The binder covers a patch of β-strands and neighbouring loops on a bacterial DUF4258 domain-containing protein. The strands expose hydrophobic and aromatic side chains alongside acidic ones, while the loops are polar and acidic.

Target sequence: MSRDKKQGHEMGWTTVVWNDDPQDGNIEHVEQHGLTVEEVEHVLSDFDRMEVSRRSGLPIIFGFLPDGRRVAVVIEEFDDSTVYPVTAFEVRV

Starting binder, a helical minibinder of 94 residues: SIDYLYIQMRIQIRRMRNFIERVRVDPSNAPEDLRRIARNAAGFDPELARELEEFAEEAKGMSAEEAIEAGERMLEKLLAKLAEYERMREAARQ

The predicted pose of the binder on its target:
């Protein structure tokens, strides 16, 4: 069962930080957009495009879910192996 | 482990920045926000949690400007602790 491994893939982030705080947490924030923790982790491990906002400096990654939805994930990199998903949302293909 | 503490401090810094932004918009929930932040800190840094509880009590009498200034001082403290954790983390990885 791959969930017990608690890591991404070896060429990227190995730790994804989830915060369940109802005020400041990212779990409820992504769930409000109709996405699950597992879906966001899928995109973090298998994205095809990354942009950096010139105004905020936050990276935005893009990937497809297995069901065909295209998802953007705004991230903060805590270090070279640890990522905090700030928000995530479906985008038009 | 020191890696865990580093991650928790990074999350705490995000919480404090968000607190400052919320107070800028509406300071009325500042004490309750700080107590929530203190409860989160209790899991990894009990002394920090006590300081945040003290801040929460003080915030009951603060204007928005006072709470922002106090929040910025707390943020500076968190950033200093993060730097300390980073040094310990680097040492442990050697």
């Amino acid at each position: 069962m791959s969930r017990d491994k608690k890591q991404g893939h070896e060429m990227g982030w190995t730790t994804v930080v989830w915060n369940d705080d109802p005020q400041d947490g990212n779990i409820e924030h992504v769930e409000q957009h109709g996405l699950t923790v597992e879906e966001v982790e899928h995109v973090l491990s298998d994205f095809d495009r990354m942009e950096v906002s010139r105004r905020s400096g936050l990276p935005i990654i893009f990937g497809f879910l297995p069901d065909g939805r295209r998802v953007a994930v705004v991230i903060e990199e805590f270090d070279d192996s640890t990522v905090y998903p700030v928000t995530a949302f479906e985008v038009r293909v | 482990s020191i890696d865990y503490l580093y991650i928790q401090m990074r999350i705490q810094i995000r919480r404090m920045r968000n607190f400052i932004e919320r107070v800028r918009v509406d300071p009325s929930n500042a004490p309750e926000d700080l107590r929530r932040i203190a409860r989160n800190a209790a899991g990894f840094d009990p002394e920090l949690a006590r300081e945040l509880e003290e801040f929460a009590e003080e915030a009951k009498g603060m204007s928005a400007e006072e709470a922002i200034e106090a929040g910025e001082r707390m943020l500076e403290k968190l950033l200093a602790k993060l730097a300390e954790y980073e040094r310990m983390r680097e040492a442990a990885r050697q």

The binder meets this patch mainly through helix 1, with further contacts from helices 2 and 4. All structures and outcomes here are computed predictions, not measurements. Each trial makes one substitution in the template, the best design so far, which is replaced only by a variant predicted to bind better.

## Trial 1: N18E

What happens when N18E puts a negative charge on the binder's helix 1? The variant is predicted to bind worse. N18 hydrogen-bonds to the target's D24, whereas glutamate only grazes target residues D24, H29 and V86. Replacing a hydrogen bond with neighbouring like charges probably explains the loss.

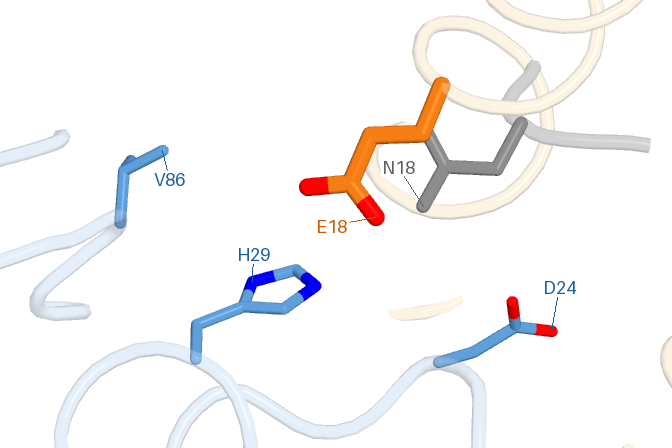
N18E, with the old side chain in gray, the new one in orange and target residues D24, H29 and V86 in blue. Each close-up shows one of several predicted models, with close polar atoms joined by dashes; some don't hold up in repeat predictions, and the text doesn't count them.

## Trial 2: Y6S

How does the binder fare when Y6S removes a ring early in helix 1? It is predicted to bind worse. Tyrosine lies against the target's F78 and hydrogen-bonds to its backbone, while the short serine makes no lasting contact with the target.

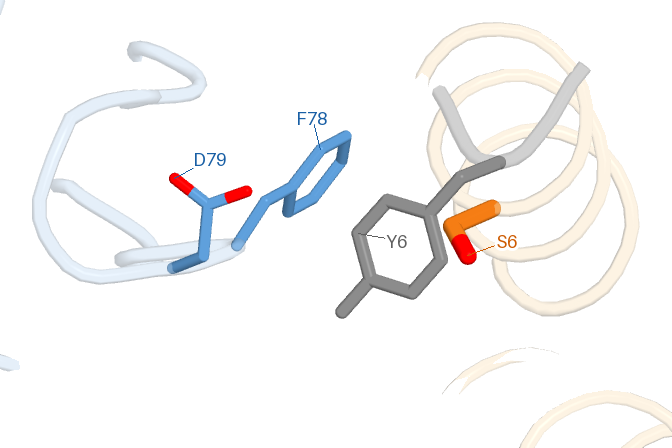
Y6S beside target residues F78 and D79.

## Trial 3: R10Y

What does R10Y do by exchanging a charge for a ring? This design is predicted to bind far worse. R10 forms a salt bridge with the target's E76, rests on F78 and hydrogen-bonds to the F78 backbone. Tyrosine still touches F78 and hydrogen-bonds to E76, but the salt bridge goes, as do the bonds from binder positions 6 and 10 to that backbone.

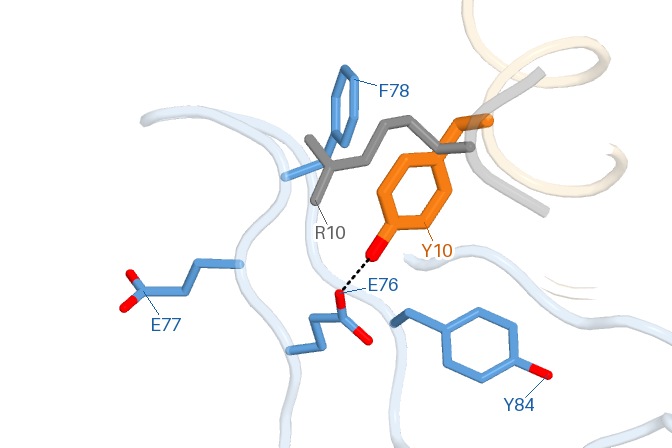
R10Y with target residues E76, F78 and Y84.

## Trial 4: R10H

How does a smaller ring compare? R10H is predicted to bind better and becomes the template. Histidine stays against the target's F78 but gives up arginine's salt bridge and backbone hydrogen bond, so the contacts alone do not explain the gain.

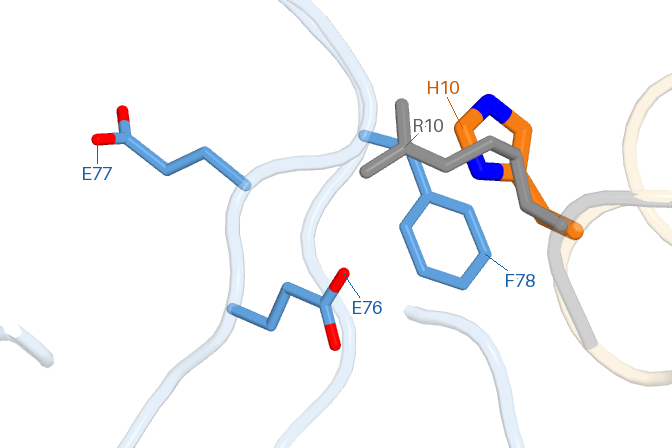
R10H near target residues E76, E77 and F78.

## Trial 5: I7W

What follows when I7W enlarges a hydrophobic side chain on helix 1? The binder is predicted to bind far worse. I7 sits on the target's V17, while tryptophan lies against T15, F78 and T82 instead. Touching more of the strands apparently cannot replace the fit at V17.

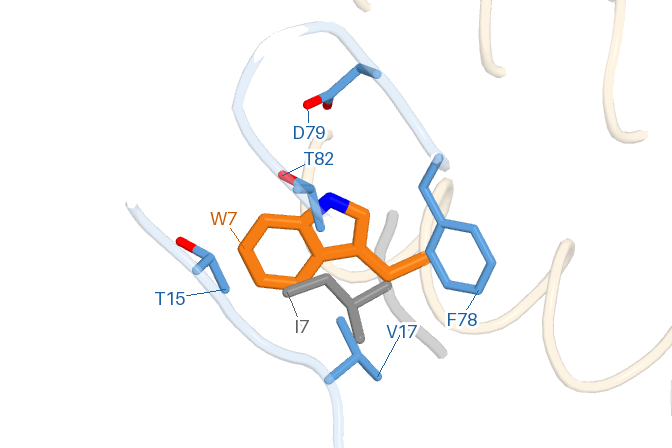
I7W among target residues T15, V17, F78 and T82.

## Trial 6: I7M

And if the side chain stays close to isoleucine's size? I7M is also predicted to bind far worse. Flexible methionine only brushes the target's T15, V17 and F78, suggesting that isoleucine's branched shape matters beyond its hydrophobicity.

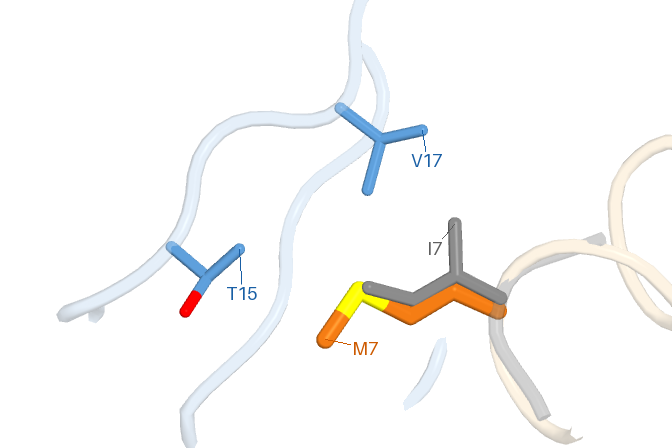
I7M beside target residues T15 and V17.

## Trial 7: R14N

What is the effect of a short, neutral side chain midway along helix 1? With R14N, the design is predicted to bind far worse. R14 pairs with the target's E76 and lies along Y84. Asparagine loses the salt bridge and merely skims the target's D24 and Y84, probably lacking both the charge and the reach.

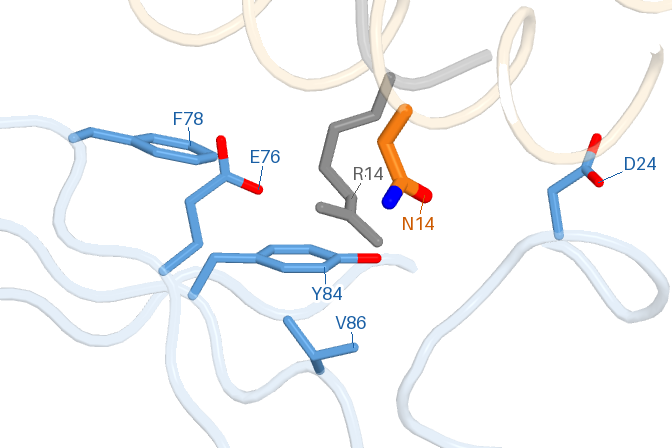
R14N with target residues D24, E76 and Y84.

## Trial 8: I7H

How does position 7 respond to a polar ring? I7H is predicted to bind far worse. Histidine settles against the target's T82 instead of V17. Like tryptophan and methionine, it gives up firm contact with that valine, which is the likely common cost.

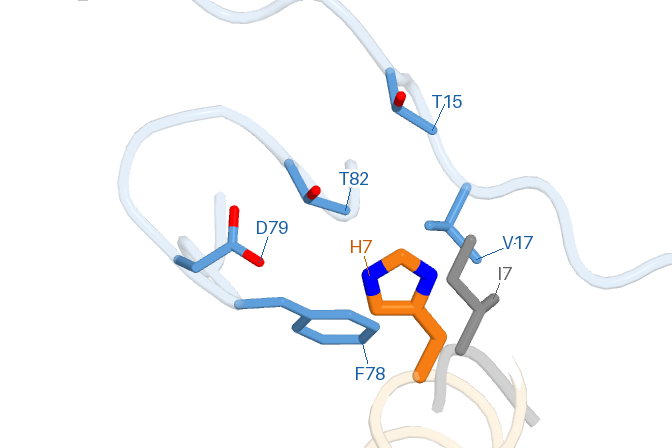
I7H near target residues V17, F78 and T82.

## Trial 9: I11L

Does moving a side-chain branch matter, as I11L does on helix 1? The variant is predicted to bind better, and the template now carries R10H/I11L. Leucine keeps isoleucine's contact with the target's V17 and also reaches Y84. Branching farther from the backbone may help it span the two.

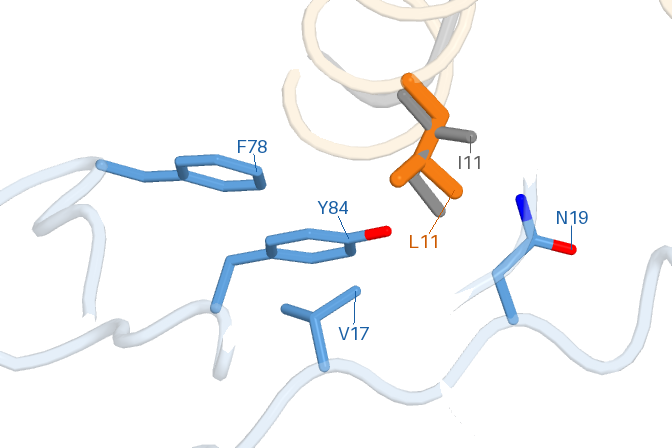
I11L among target residues V17, N19, F78 and Y84.

## Trial 10: H10R

With L11 in place, what does returning to arginine do? H10R is predicted to bind worse. The salt bridge to the target's E76 and the bond to the F78 backbone return, but the binder's Y6 loses a hydrogen bond to the target's D79. An added salt bridge does not guarantee a better prediction.

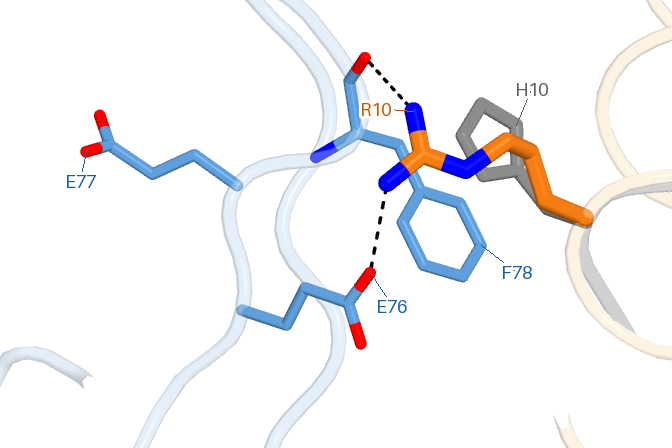
H10R beside target residues E76, E77 and F78.

## Trial 11: H10M

What about a flexible, nonpolar side chain here? The H10M design is predicted to bind far worse. Methionine rests on the target's F78 as histidine does, while the binder's Y6 loses its bond to D79. These modest changes leave the size of the drop unexplained.

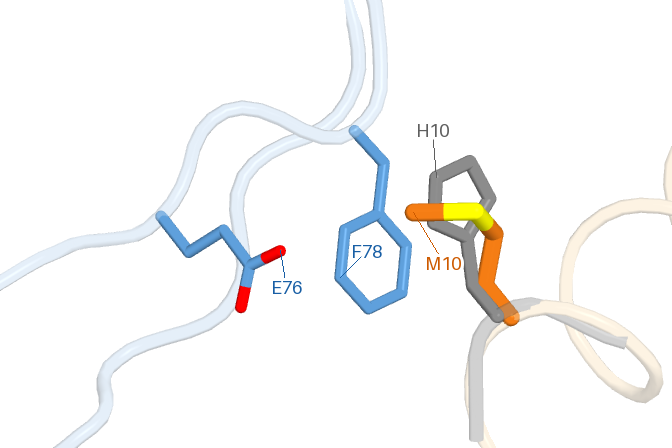
H10M with target residues E76 and F78.

## Trial 12: R14Y

How does a large, uncharged ring serve at position 14? R14Y is predicted to bind far worse. Tyrosine preserves the contact with the target's Y84 but not the salt bridge to E76, which points to charge as the missing ingredient.

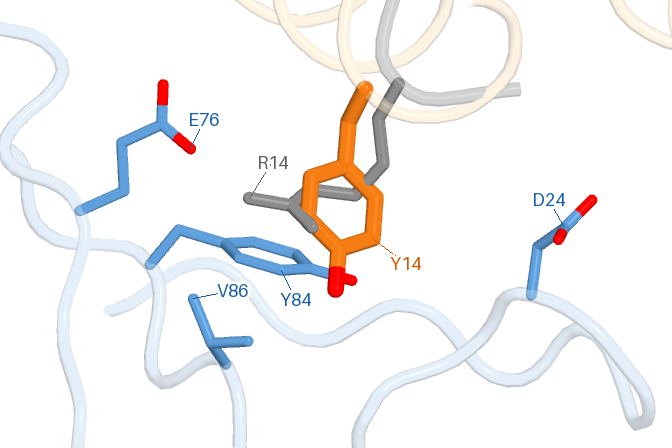
R14Y near target residues E76, Y84 and V86.

## Trial 13: Y6I

What changes when Y6I replaces the ring with a branched hydrocarbon? The variant is predicted to bind about as well, so Y6 stays. Isoleucine loses tyrosine's contacts with the target's F78 and D79, while the binder's I7 gains contact with T82 and its L11 with F78. That packing may compensate more fully than anything in Y6S, although the two trials use different templates.

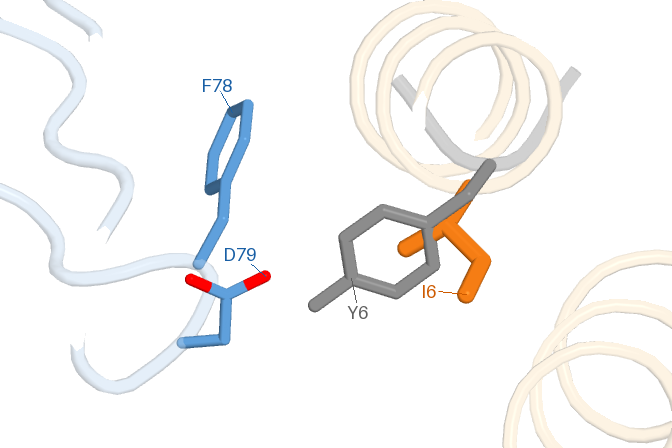
Y6I beside target residues F78 and D79.

## Trial 14: R14F

What does a wholly nonpolar ring do at position 14? The binder with R14F is predicted to bind far worse. Phenylalanine lies against the target's E76, F78 and Y84, but it offers the acidic E76 no charged partner in place of arginine.

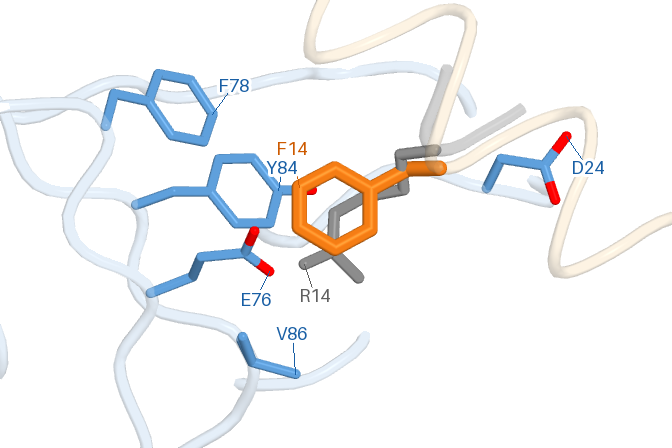
R14F among target residues E76, F78 and Y84.

## Trial 15: R14K

How does lysine compare with arginine? R14K is predicted to bind about equally well, and the template keeps R14. Lysine retains the salt bridge to the target's E76 and the contact with Y84, and also touches F78. Taken with the three neutral replacements, this suggests that the position needs a long, positive side chain.

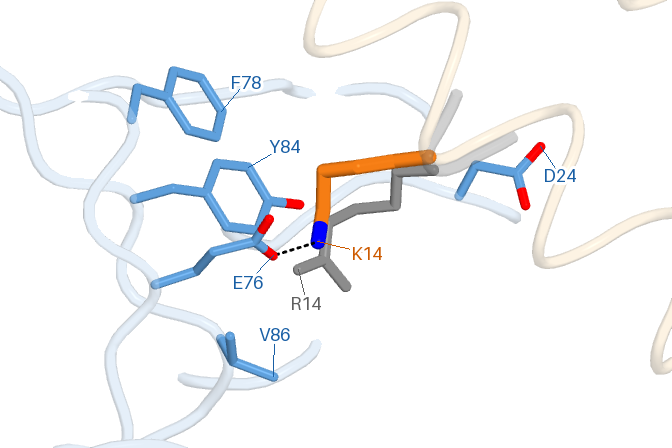
R14K with target residues E76, F78 and Y84.

## Trial 16: R36K

What does the same exchange do on helix 2? R36K leaves predicted binding essentially unchanged and is not carried forward. R36 forms salt bridges with the target's D21 and D24 and leans on Q23, whereas lysine only grazes D21 and Q23. A new hydrogen bond from the binder's D33 to Q23 appears, and the lost bridges seem to matter little.

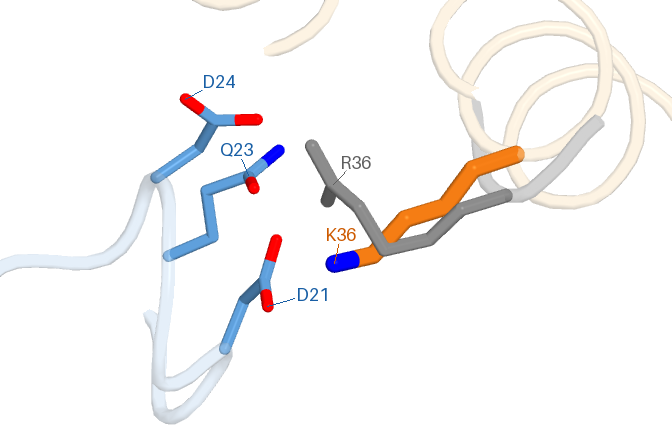
R36K near target residues D21, Q23 and D24.

## Trial 17: R15S

What happens when R15S places a small, neutral side chain opposite the acidic loop? The design is predicted to bind better, and R15S joins the template. Arginine rests against the target's D24 without a salt bridge, while serine keeps the contact and adds a hydrogen bond. The binder's L11 and R14 also gain contact with F78, and its R36 with D21, so the smaller residue may let the binder seat more closely.

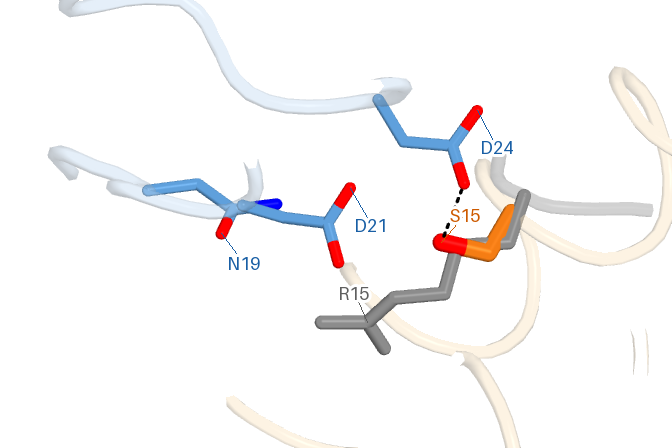
R15S beside target residues N19, D21 and D24.

## Trial 18: H10Y

How does tyrosine fare at position 10 in this template? H10Y is predicted to bind far worse. It keeps histidine's contact with the target's F78 and adds a hydrogen bond to E76, but the binder's Y6 loses its bonds to D79 and the F78 backbone. Since Y6I sheds those bonds without evident cost, the larger ring may disturb the fit more broadly.

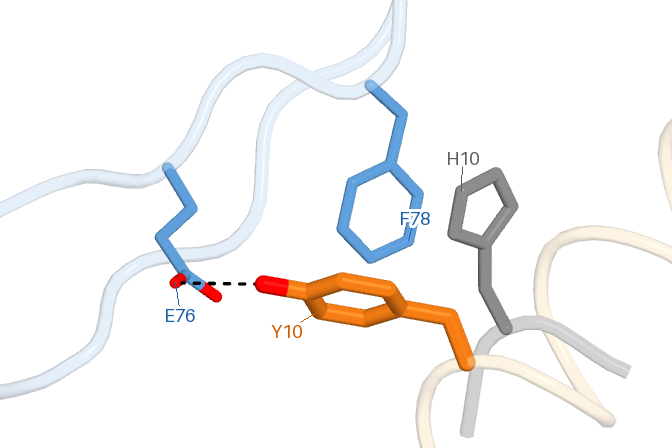
H10Y with target residues E76 and F78.

## Trial 19: R36M

What if position 36 loses its charge altogether? R36M is predicted to bind about as well as the template, which keeps R36. Methionine still touches the target's Q23 but cannot form salt bridges with D21 and D24. As with lysine, those bridges appear dispensable.

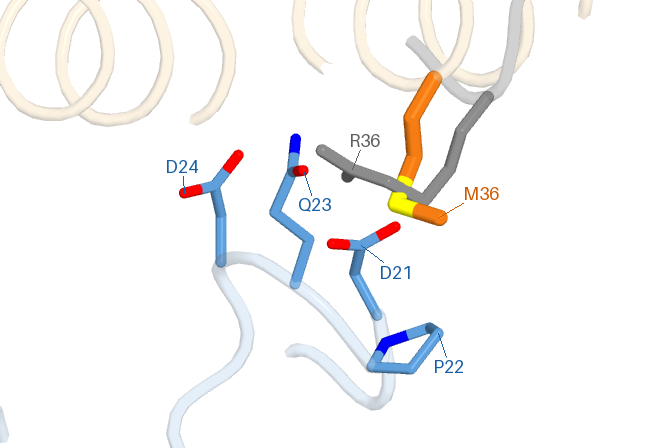
R36M near target residues D21, Q23 and D24.

## What the target favors

The best design overall carries R10H/I11L/R15S and is predicted to bind far better than the starting binder.

Its sequence: SIDYLYIQMHLQIRSMRNFIERVRVDPSNAPEDLRRIARNAAGFDPELARELEEFAEEAKGMSAEEAIEAGERMLEKLLAKLAEYERMREAARQ

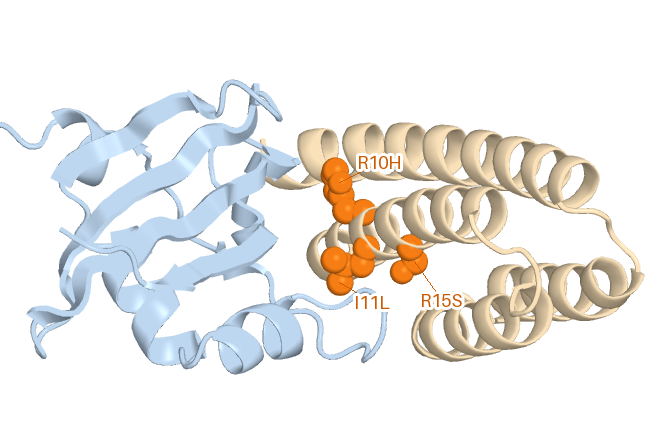
The final complex, with the target in pale blue, the binder in pale orange and the R10H/I11L/R15S side chains as orange spheres.

The predictions favor an interface carried by binder helix 1. Over the target's V17, they favor isoleucine at position 7, ahead of tryptophan, methionine or histidine, and leucine at position 11, which also reaches Y84. Against the target's F78, histidine does best at position 10, followed by arginine, with tyrosine and methionine to be avoided. Position 14 calls for arginine or lysine to pair with the target's E76, and neither a short amide nor an aromatic ring stands in for that charge.

Near the target's D24, the predictions favor small, neutral hydrogen-bond donors: serine over arginine at binder position 15, and asparagine over glutamate at 18. The edges allow more freedom, as position 6 accepts isoleucine, though serine fares worse, and position 36 accepts lysine or methionine. Although this surface is acidic, the predictions favor positive charge selectively, at position 14, with well-fitted neutral side chains around it.